A nanobody against a DUF4326 domain-containing protein

Target sequence: MGKVVNLYKEPYDVYIGRPGKGQTGYFGNPITVGKPCPLCNQTHNLSDTLICYERYLRNRIETDERFRLAVKSLQDKTLGCFCKPKPCHGDVLLTVAGELNDHS

Starting nanobody sequence: QVQLVESGGGLVQAGGSLRLSCAASGFTISGSNAYWYRQAPGKEREWVAAIIGAEGDIRYADSVKGRFTISRDNAKNTVYLQMNSLKPEDTAVYYCNVSVPLPLGFRENYWGQGTQVTVSA

Here is the predicted structure of the unmutated complex.
Amino acid sequence: MGKVVNLYKEPYDVYIGRPGKGQTGYFGNPITVGKPCPLCNQTHNLSDTLICYERYLRNRIETDERFRLAVKSLQDKTLGCFCKPKPCHGDVLLTVAGELNDHS
Amino acid sequence: QVQLVESGGGLVQAGGSLRLSCAASGFTISGSNAYWYRQAPGKEREWVAAIIGAEGDIRYADSVKGRFTISRDNAKNTVYLQMNSLKPEDTAVYYCNVSVPLPLGFRENYWGQGTQVTVSA
């Protein structure tokens, strides 16, 4: 089973945060707390961003095969972000990665 | 040939100091993340310190704050852990990990074999 860790304390296989500090943010959450959501135009608190993030993620997987394969490869990986122990989009990534691998 | 080799461990009396080295060959540590961990017999491995990215963002476990200093020398391709005011509780095998970026946010992790530190009362 994969996990999401705080990258200050644990080594990790994949960075999943936003662009910055020399990193592209390929797996990052584009939905920002306190700004209009690009999917629904509502301004979200933290937990609502994760609901919309899941919609974003699933749509991107359906329309971008390279991204779908990349997400599928995250199964059983350790994902690094700054957010833990708070809930974060990495938990959604791992759930969806598991689903993608169950269909094979 | 890719390697991380730890050195600098040994036996020391309480209150003493040691400097651990973690030398990399076959890859460049510049811009990497580096971590020190330790594991005492019968216990889980615990995080000690980290230096993150090219900017060198540093964090320490509470149990070693003020006594240990992590550093990275890019010219020598080596990570260090300076350990001062050592206590018997610091006795463990110390491991370094260096994590280097790959495309798309993936990382390659390298582990050393460990170096024993023993602090006598």
């Amino acid at each position: 089973m994969g996990k999401v860790v705080n990258l200050y304390k644990e080594p990790y296989d994949v960075y999943i945060g936003r662009p910055g500090k020399g990193q592209t943010g390929y797996f990052g959450n584009p939905i920002t707390v306190g700004k209009p959501c690009p999917l629904c135009n509502q301004t979200h608190n933290l937990s609502d961003t994760l609901i919309c993030y899941e919609r974003y993620l699933r749509n991107r997987i359906e329309t971008d095969e390279r991204f779908r394969l990349a997400v599928k490869s995250l199964q059983d990986k350790t994902l690094g972000c700054f957010c833990k122990p708070k809930p974060c989009h990495g938990d959604v990534l791992l759930t969806v990665a598991g689903e993608l691998n169950d269909h094979s | 040939q890719v390697q991380l080799v730890e050195s600098g461990g040994g036996l020391v009396q309480a209150g003493g100091s040691l400097r651990l080295s973690c030398a990399a060959s076959g890859f460049t540590i510049s811009g990497s993340n580096a971590y020190w961990y330790r594991q005492a017999p019968g216990k889980e491995r615990e995080w000690v310190a980290a230096i993150i990215g090219a900017e060198g963002d540093i964090r320490y476990a509470d149990s070693v704050k003020g006594r240990f200093t992590i550093s990275r020398d890019n010219a020598k391709n080596t990570v260090y852990l300076q350990m001062n005011s050592l206590k018997p509780e610091d006795t463990a095998v110390y491991y370094c990990n260096v994590s280097v970026p790959l495309p798309l946010g993936f990382r390659e992790n390298y582990w050393g074999q460990g170096t024993q530190v023993t602090v006598s009362a």

The site consisted mostly of target loops, from Leu7 to Tyr15 and around Lys21 to Phe27, bordered by helical Ser73 and Leu74 and by Lys77 on a strand. Residues are numbered sequentially along each chain, not by an antibody scheme. All structures and effects on binding here were computed rather than measured, and may be mistaken. Each mutant was built on, and compared with, the best design so far, called the working design.

1. The mutant p.Asn97Pro/p.Gly105Arg ranked much worse. In the binder's CDR3, Asn97 had rested against target Pro11, and Gly105 had formed a backbone hydrogen bond with target Tyr15. The mutant could not be placed reliably. Proline restricts the backbone and arginine adds bulk where glycine has none, so either might have distorted the loop.

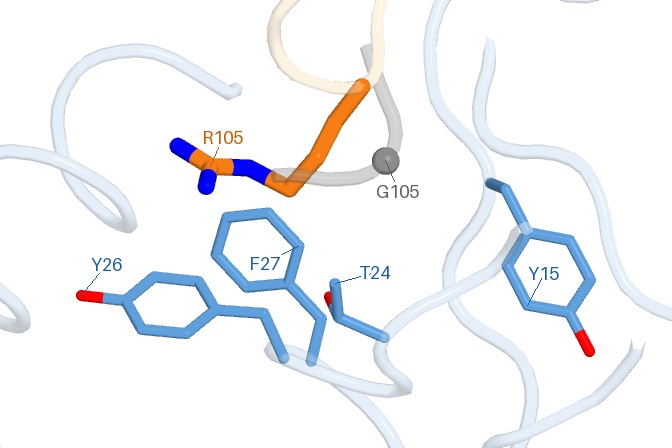
The p.Gly105Arg substitution near target Tyr15 and Tyr26, with the old side chain gray, the new one orange and target residues blue. In every panel, a dashed line is a polar contact in that particular model; the text follows the consensus of the predictions, so the two can differ.

2. With p.Tyr35Gly/p.Asn109Asp, predicted binding weakened sharply, and no dependable pose emerged. Binder Tyr35, in CDR1, had lain against target Lys9, Glu10 and Pro11 while hydrogen bonding to the backbone of Leu7 and Glu10. Glycine can do neither with a side chain. In CDR3, aspartate lacked the amide with which Asn109 probably donated its hydrogen bond to the target Tyr12 backbone. Both losses may have mattered.

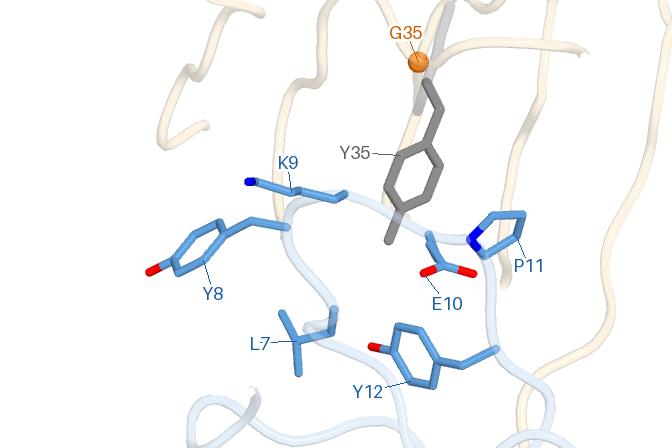
The p.Tyr35Gly substitution, laid onto the earlier design's pose, beside target Leu7 to Tyr12.

3. The p.Tyr35Phe/p.Phe106Ser mutant was less likely to bind, by the model. Phenylalanine kept the ring at binder position 35 but dropped its hydrogen-bonding hydroxyl. Small, polar serine replaced the CDR3 ring that had filled a hydrophobic patch of target Val14, Phe27 and Leu74. The pose was uncertain, and the two effects could not be separated.

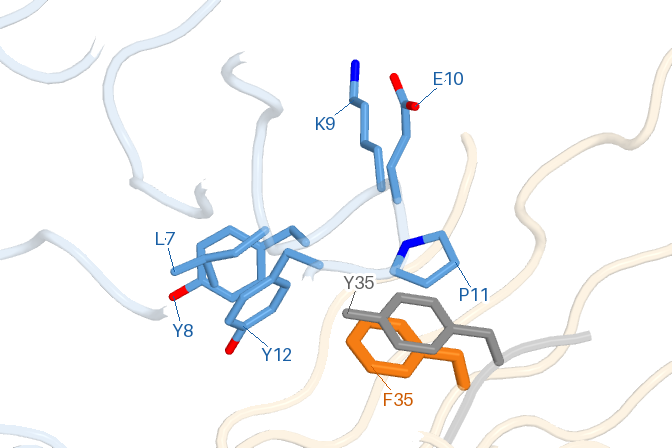
The p.Tyr35Phe substitution beside target Leu7 to Tyr12.

4. On its own, p.Asn97Gly ranked worse and left the binder without a trustworthy placement. Asn97 had touched only target Pro11, so the result suggested that a side chain here supported that contact or steadied the base of CDR3.

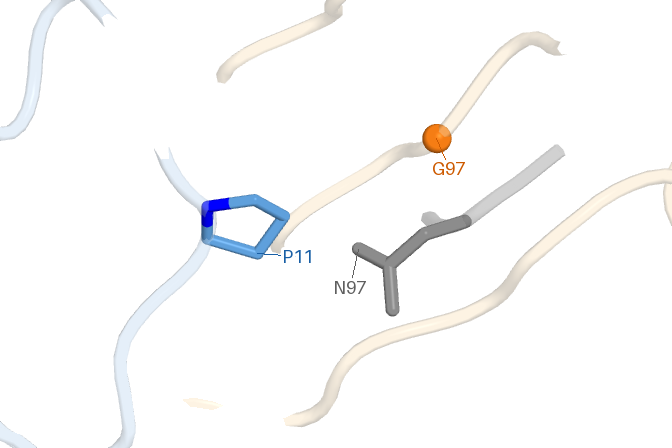
The p.Asn97Gly substitution next to target Pro11.

5. Combining p.Asn97Ser/p.Leu104Tyr was predicted to weaken binding greatly. Serine shortened the side chain facing target Pro11, while tyrosine enlarged the CDR3 residue that had leaned on target Tyr26. With no reliable pose, it remained unclear whether a gap, crowding or both were responsible.

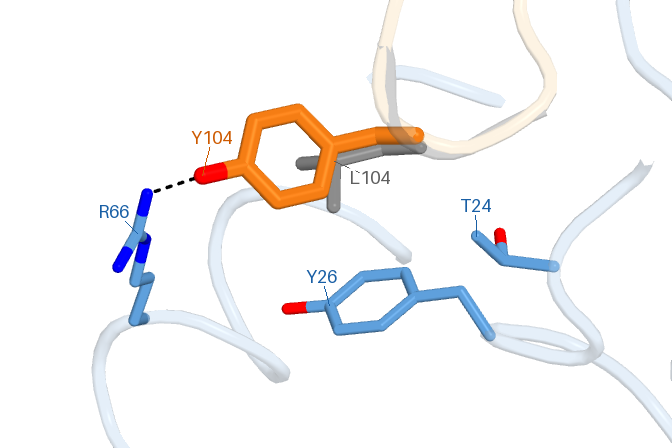
The p.Leu104Tyr substitution near target Thr24, Tyr26 and Arg66.

6. The ranking hardly moved for p.Ser99Gly/p.Phe106Met, and the working design stayed. In CDR3, Ser99 had only grazed target Tyr12, and glycine made no lasting contact. Met106 retained target Val14 but lost Phe27 and Leu74, and binder Arg107 stopped packing against target Asp13. Either flexible methionine was an adequate replacement or the glycine offset its cost.

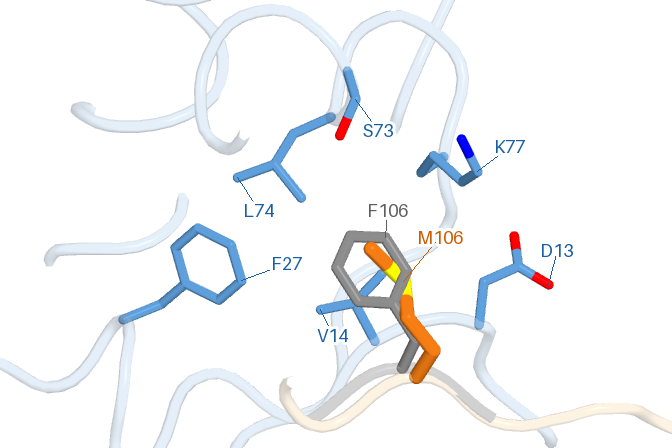
The p.Phe106Met substitution among target Val14, Phe27 and Leu74.

7. For p.Asn97Ile/p.Phe106Leu, the model made binding less likely and gave no convincing pose. Isoleucine put a nonpolar branch where Asn97 had met target Pro11, and leucine offered less surface than phenylalanine to the target's hydrophobic patch. Hydrophobic character alone apparently did not suffice for this pair.

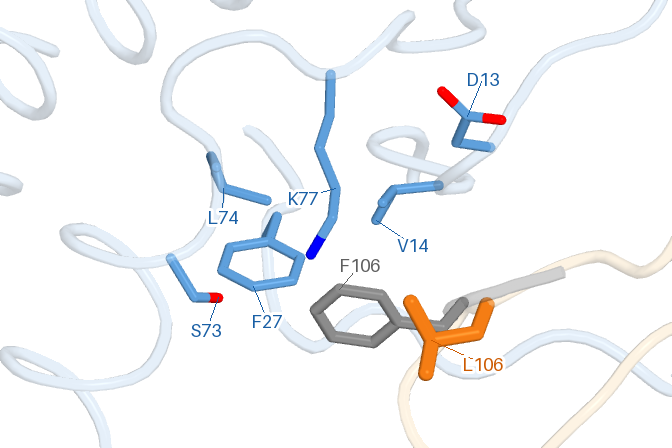
The p.Phe106Leu substitution near target Val14, Phe27 and Leu74.

8. In CDR2, p.Ile52Asn/p.Glu55Tyr ranked worse. Asn52 still touched target Tyr8, as isoleucine had, and Tyr55 packed against target Lys21, which glutamate had only brushed. However, binder Arg59 lost its hydrogen bond to target Tyr8. A polar amide may have been a poorer neighbor for that ring, though neither substitution was isolated.

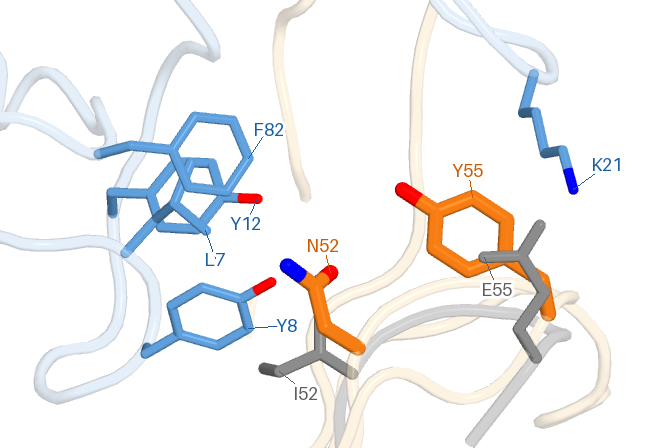
The p.Ile52Asn/p.Glu55Tyr substitutions near target Tyr8 and Lys21.

9. The substitution p.Asn97Thr left predicted binding essentially unchanged and was not kept. Threonine preserved the contact with target Pro11. Elsewhere, binder Asp57 gained a salt bridge to target Lys21, while framework Trp111 drew away from target Pro11. A polar side chain of roughly asparagine's size seemed acceptable here.

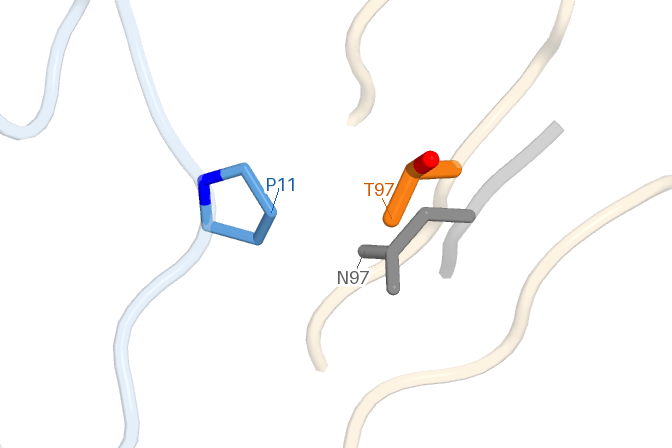
The p.Asn97Thr substitution next to target Pro11.

10. The CDR3 mutant p.Arg107Tyr/p.Asn109His ranked better and became the working design. Tyr107 kept arginine's packing against target Tyr12 and Asp13 and its backbone hydrogen bond with Asp13, and added a hydrogen bond to Gln23. His109 retained the bond to the target Tyr12 backbone, while also packing against Pro11 and Tyr12 and bonding to Asp13. Both rings extended the contacts, so either could have supplied the gain.

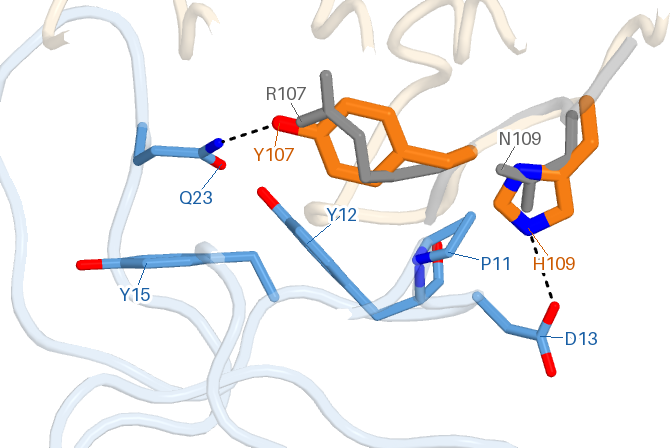
The p.Arg107Tyr/p.Asn109His substitutions beside target Pro11, Tyr12, Asp13 and Gln23.

11. By the model, p.Tyr35Trp/p.Ser99Leu was far less likely to bind. Trp35 hydrogen bonded to the backbone of target Leu7 and Tyr8 instead of Leu7 and Glu10, and its packing shifted from Tyr8 and Lys9 toward Tyr12. Leu99 pressed against target Pro11 and Tyr12, where serine had scarcely reached Pro11. Two larger side chains may have crowded the same stretch of loop.

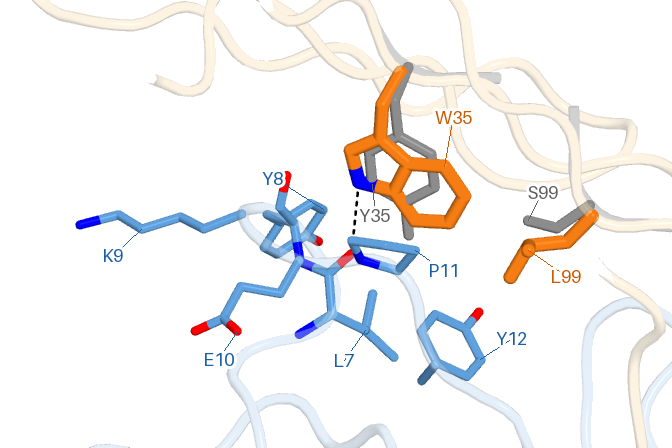
The p.Tyr35Trp/p.Ser99Leu substitutions along target Leu7 to Tyr12.

12. The pair p.Asn33Phe/p.Glu55Trp ranked much worse, with no credible placement. Phenylalanine could not reproduce the hydrogen bond from Asn33, in CDR1, to target Tyr12. Tryptophan added considerable bulk where Glu55 now lay against target Lys21. Their separate effects were unknown.

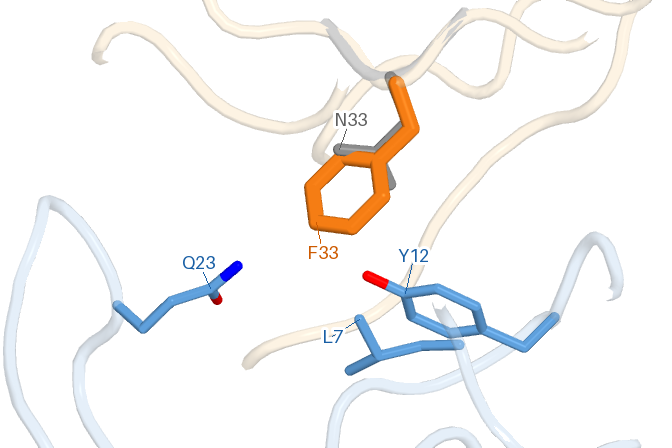
The p.Asn33Phe substitution near target Leu7, Tyr12 and Gln23.

13. Alone, p.Tyr35Asp greatly weakened predicted binding and left the pose unresolved. Binder Tyr35 had spanned target Tyr8 to Pro11 and bonded to the loop's backbone. Aspartate is too short to cover that surface and would bring negative charge near target Glu10. Every replacement so far was consistent with a need for both ring and hydroxyl.

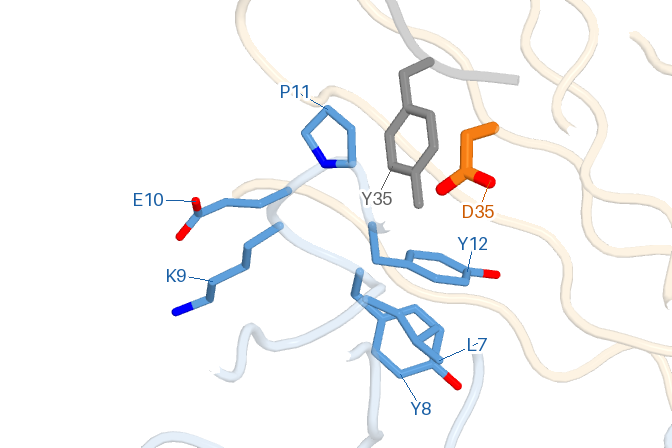
The p.Tyr35Asp substitution beside target Leu7 to Tyr12.

14. Tested singly, p.Phe106Leu ranked worse. Leucine only skimmed target Asp13 and Val14, whereas phenylalanine had packed against Val14, Phe27 and Leu74. Framework Tyr37 also lost its contact with target Pro11, as did binder Leu104 with target Tyr26. The ring's reach probably helped seat the wider interface.

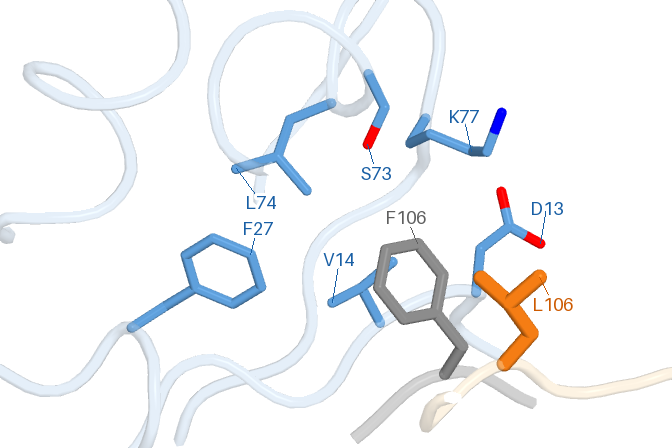
The p.Phe106Leu substitution near target Asp13, Val14, Phe27 and Leu74.

15. The model predicted stronger binding for p.Glu55Tyr/p.His109Asn, which became the working design. Tyr55 lay against target Lys21, as glutamate had; an aromatic face can suit lysine's long, charged side chain. The restored Asn109 gave up histidine's extra contacts but kept the bond to the target Tyr12 backbone, and binder Phe106 gained contact with target Lys77. Histidine was therefore dispensable here, and in hindsight Asn52 looked the likelier liability in mutant 8.

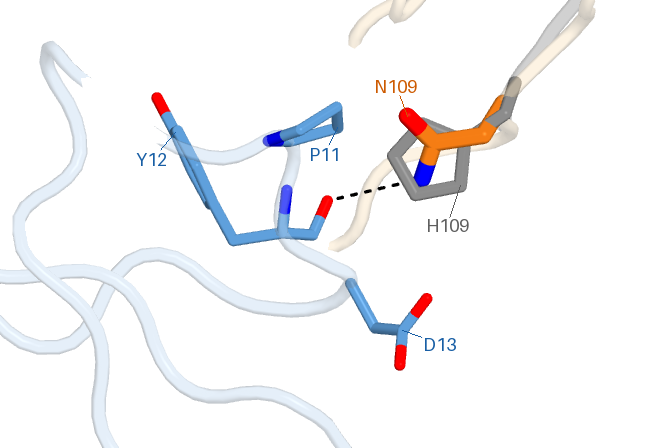
The p.His109Asn substitution beside target Pro11, Tyr12 and Asp13.

16. Introducing p.Asp57Thr in CDR2 made binding less likely, by the model. Threonine still touched target Tyr8 but lost aspartate's hydrogen bond to it, and binder Arg59 lost its own bond to that residue. The carboxylate may have helped position the neighboring arginine.

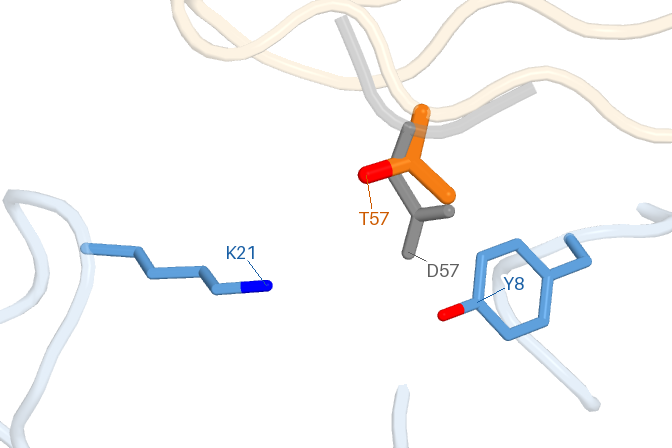
The p.Asp57Thr substitution near target Tyr8 and Lys21.

17. By itself, p.Ser99Gly ranked better and was carried forward. Serine had made only glancing contact with target Pro11 and glycine made no persistent contact, but binder Asn33 now packed against target Tyr12. Removing the side chain perhaps let the loops settle closer. That would fit the poor result with Leu99 and suggest that glycine had masked a cost of Met106 in mutant 6.

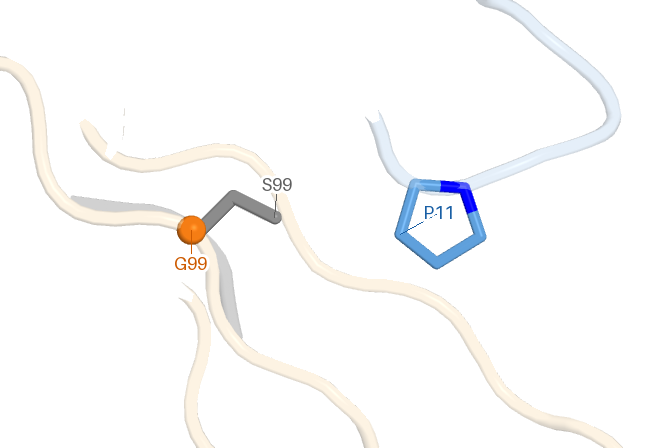
The p.Ser99Gly substitution near target Pro11.

The best design overall carried p.Glu55Tyr/p.Ser99Gly/p.Arg107Tyr. It ranked far better than the starting nanobody, and its interface was modelled with confidence.

Final nanobody sequence: QVQLVESGGGLVQAGGSLRLSCAASGFTISGSNAYWYRQAPGKEREWVAAIIGAYGDIRYADSVKGRFTISRDNAKNTVYLQMNSLKPEDTAVYYCNVGVPLPLGFYENYWGQGTQVTVSA

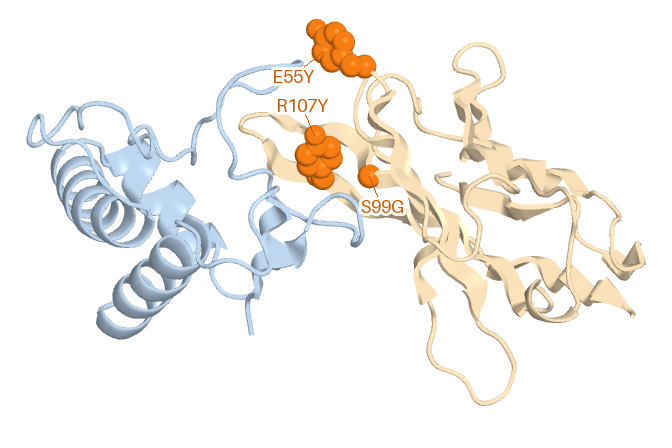
The whole final complex, with the target pale blue, the binder pale orange and side chains that differ from the start as orange spheres.

The predictions favored a binder that gripped the target's Leu7 to Tyr15 loop through backbone hydrogen bonds and close packing. Binder Tyr35 was central, accompanied by framework Tyr37 and Trp47 and by the backbone of Gly105 and Tyr107. Target Tyr8 appeared to suit nonpolar Ile52 alongside Arg59 and Asp57, the last forming a salt bridge with target Lys21 in the final model. Target Tyr12 took hydrogen bonds from binder Asn33 and Asn109.

The target's Val14, Phe27 and Leu74 patch favored phenylalanine at binder position 106. The model also preferred glycine at 99 and accepted asparagine or threonine at 97. Tyrosines at binder positions 55 and 107, facing target Lys21 and Gln23, belonged to improved designs, although neither was tested alone. The predictions argued against replacing Tyr35, shrinking Phe106, removing the side chain at 97 or losing the carboxylate at 57. Added bulk at binder positions 33, 99, 104 and 105 also looked risky, but that evidence came only from paired substitutions.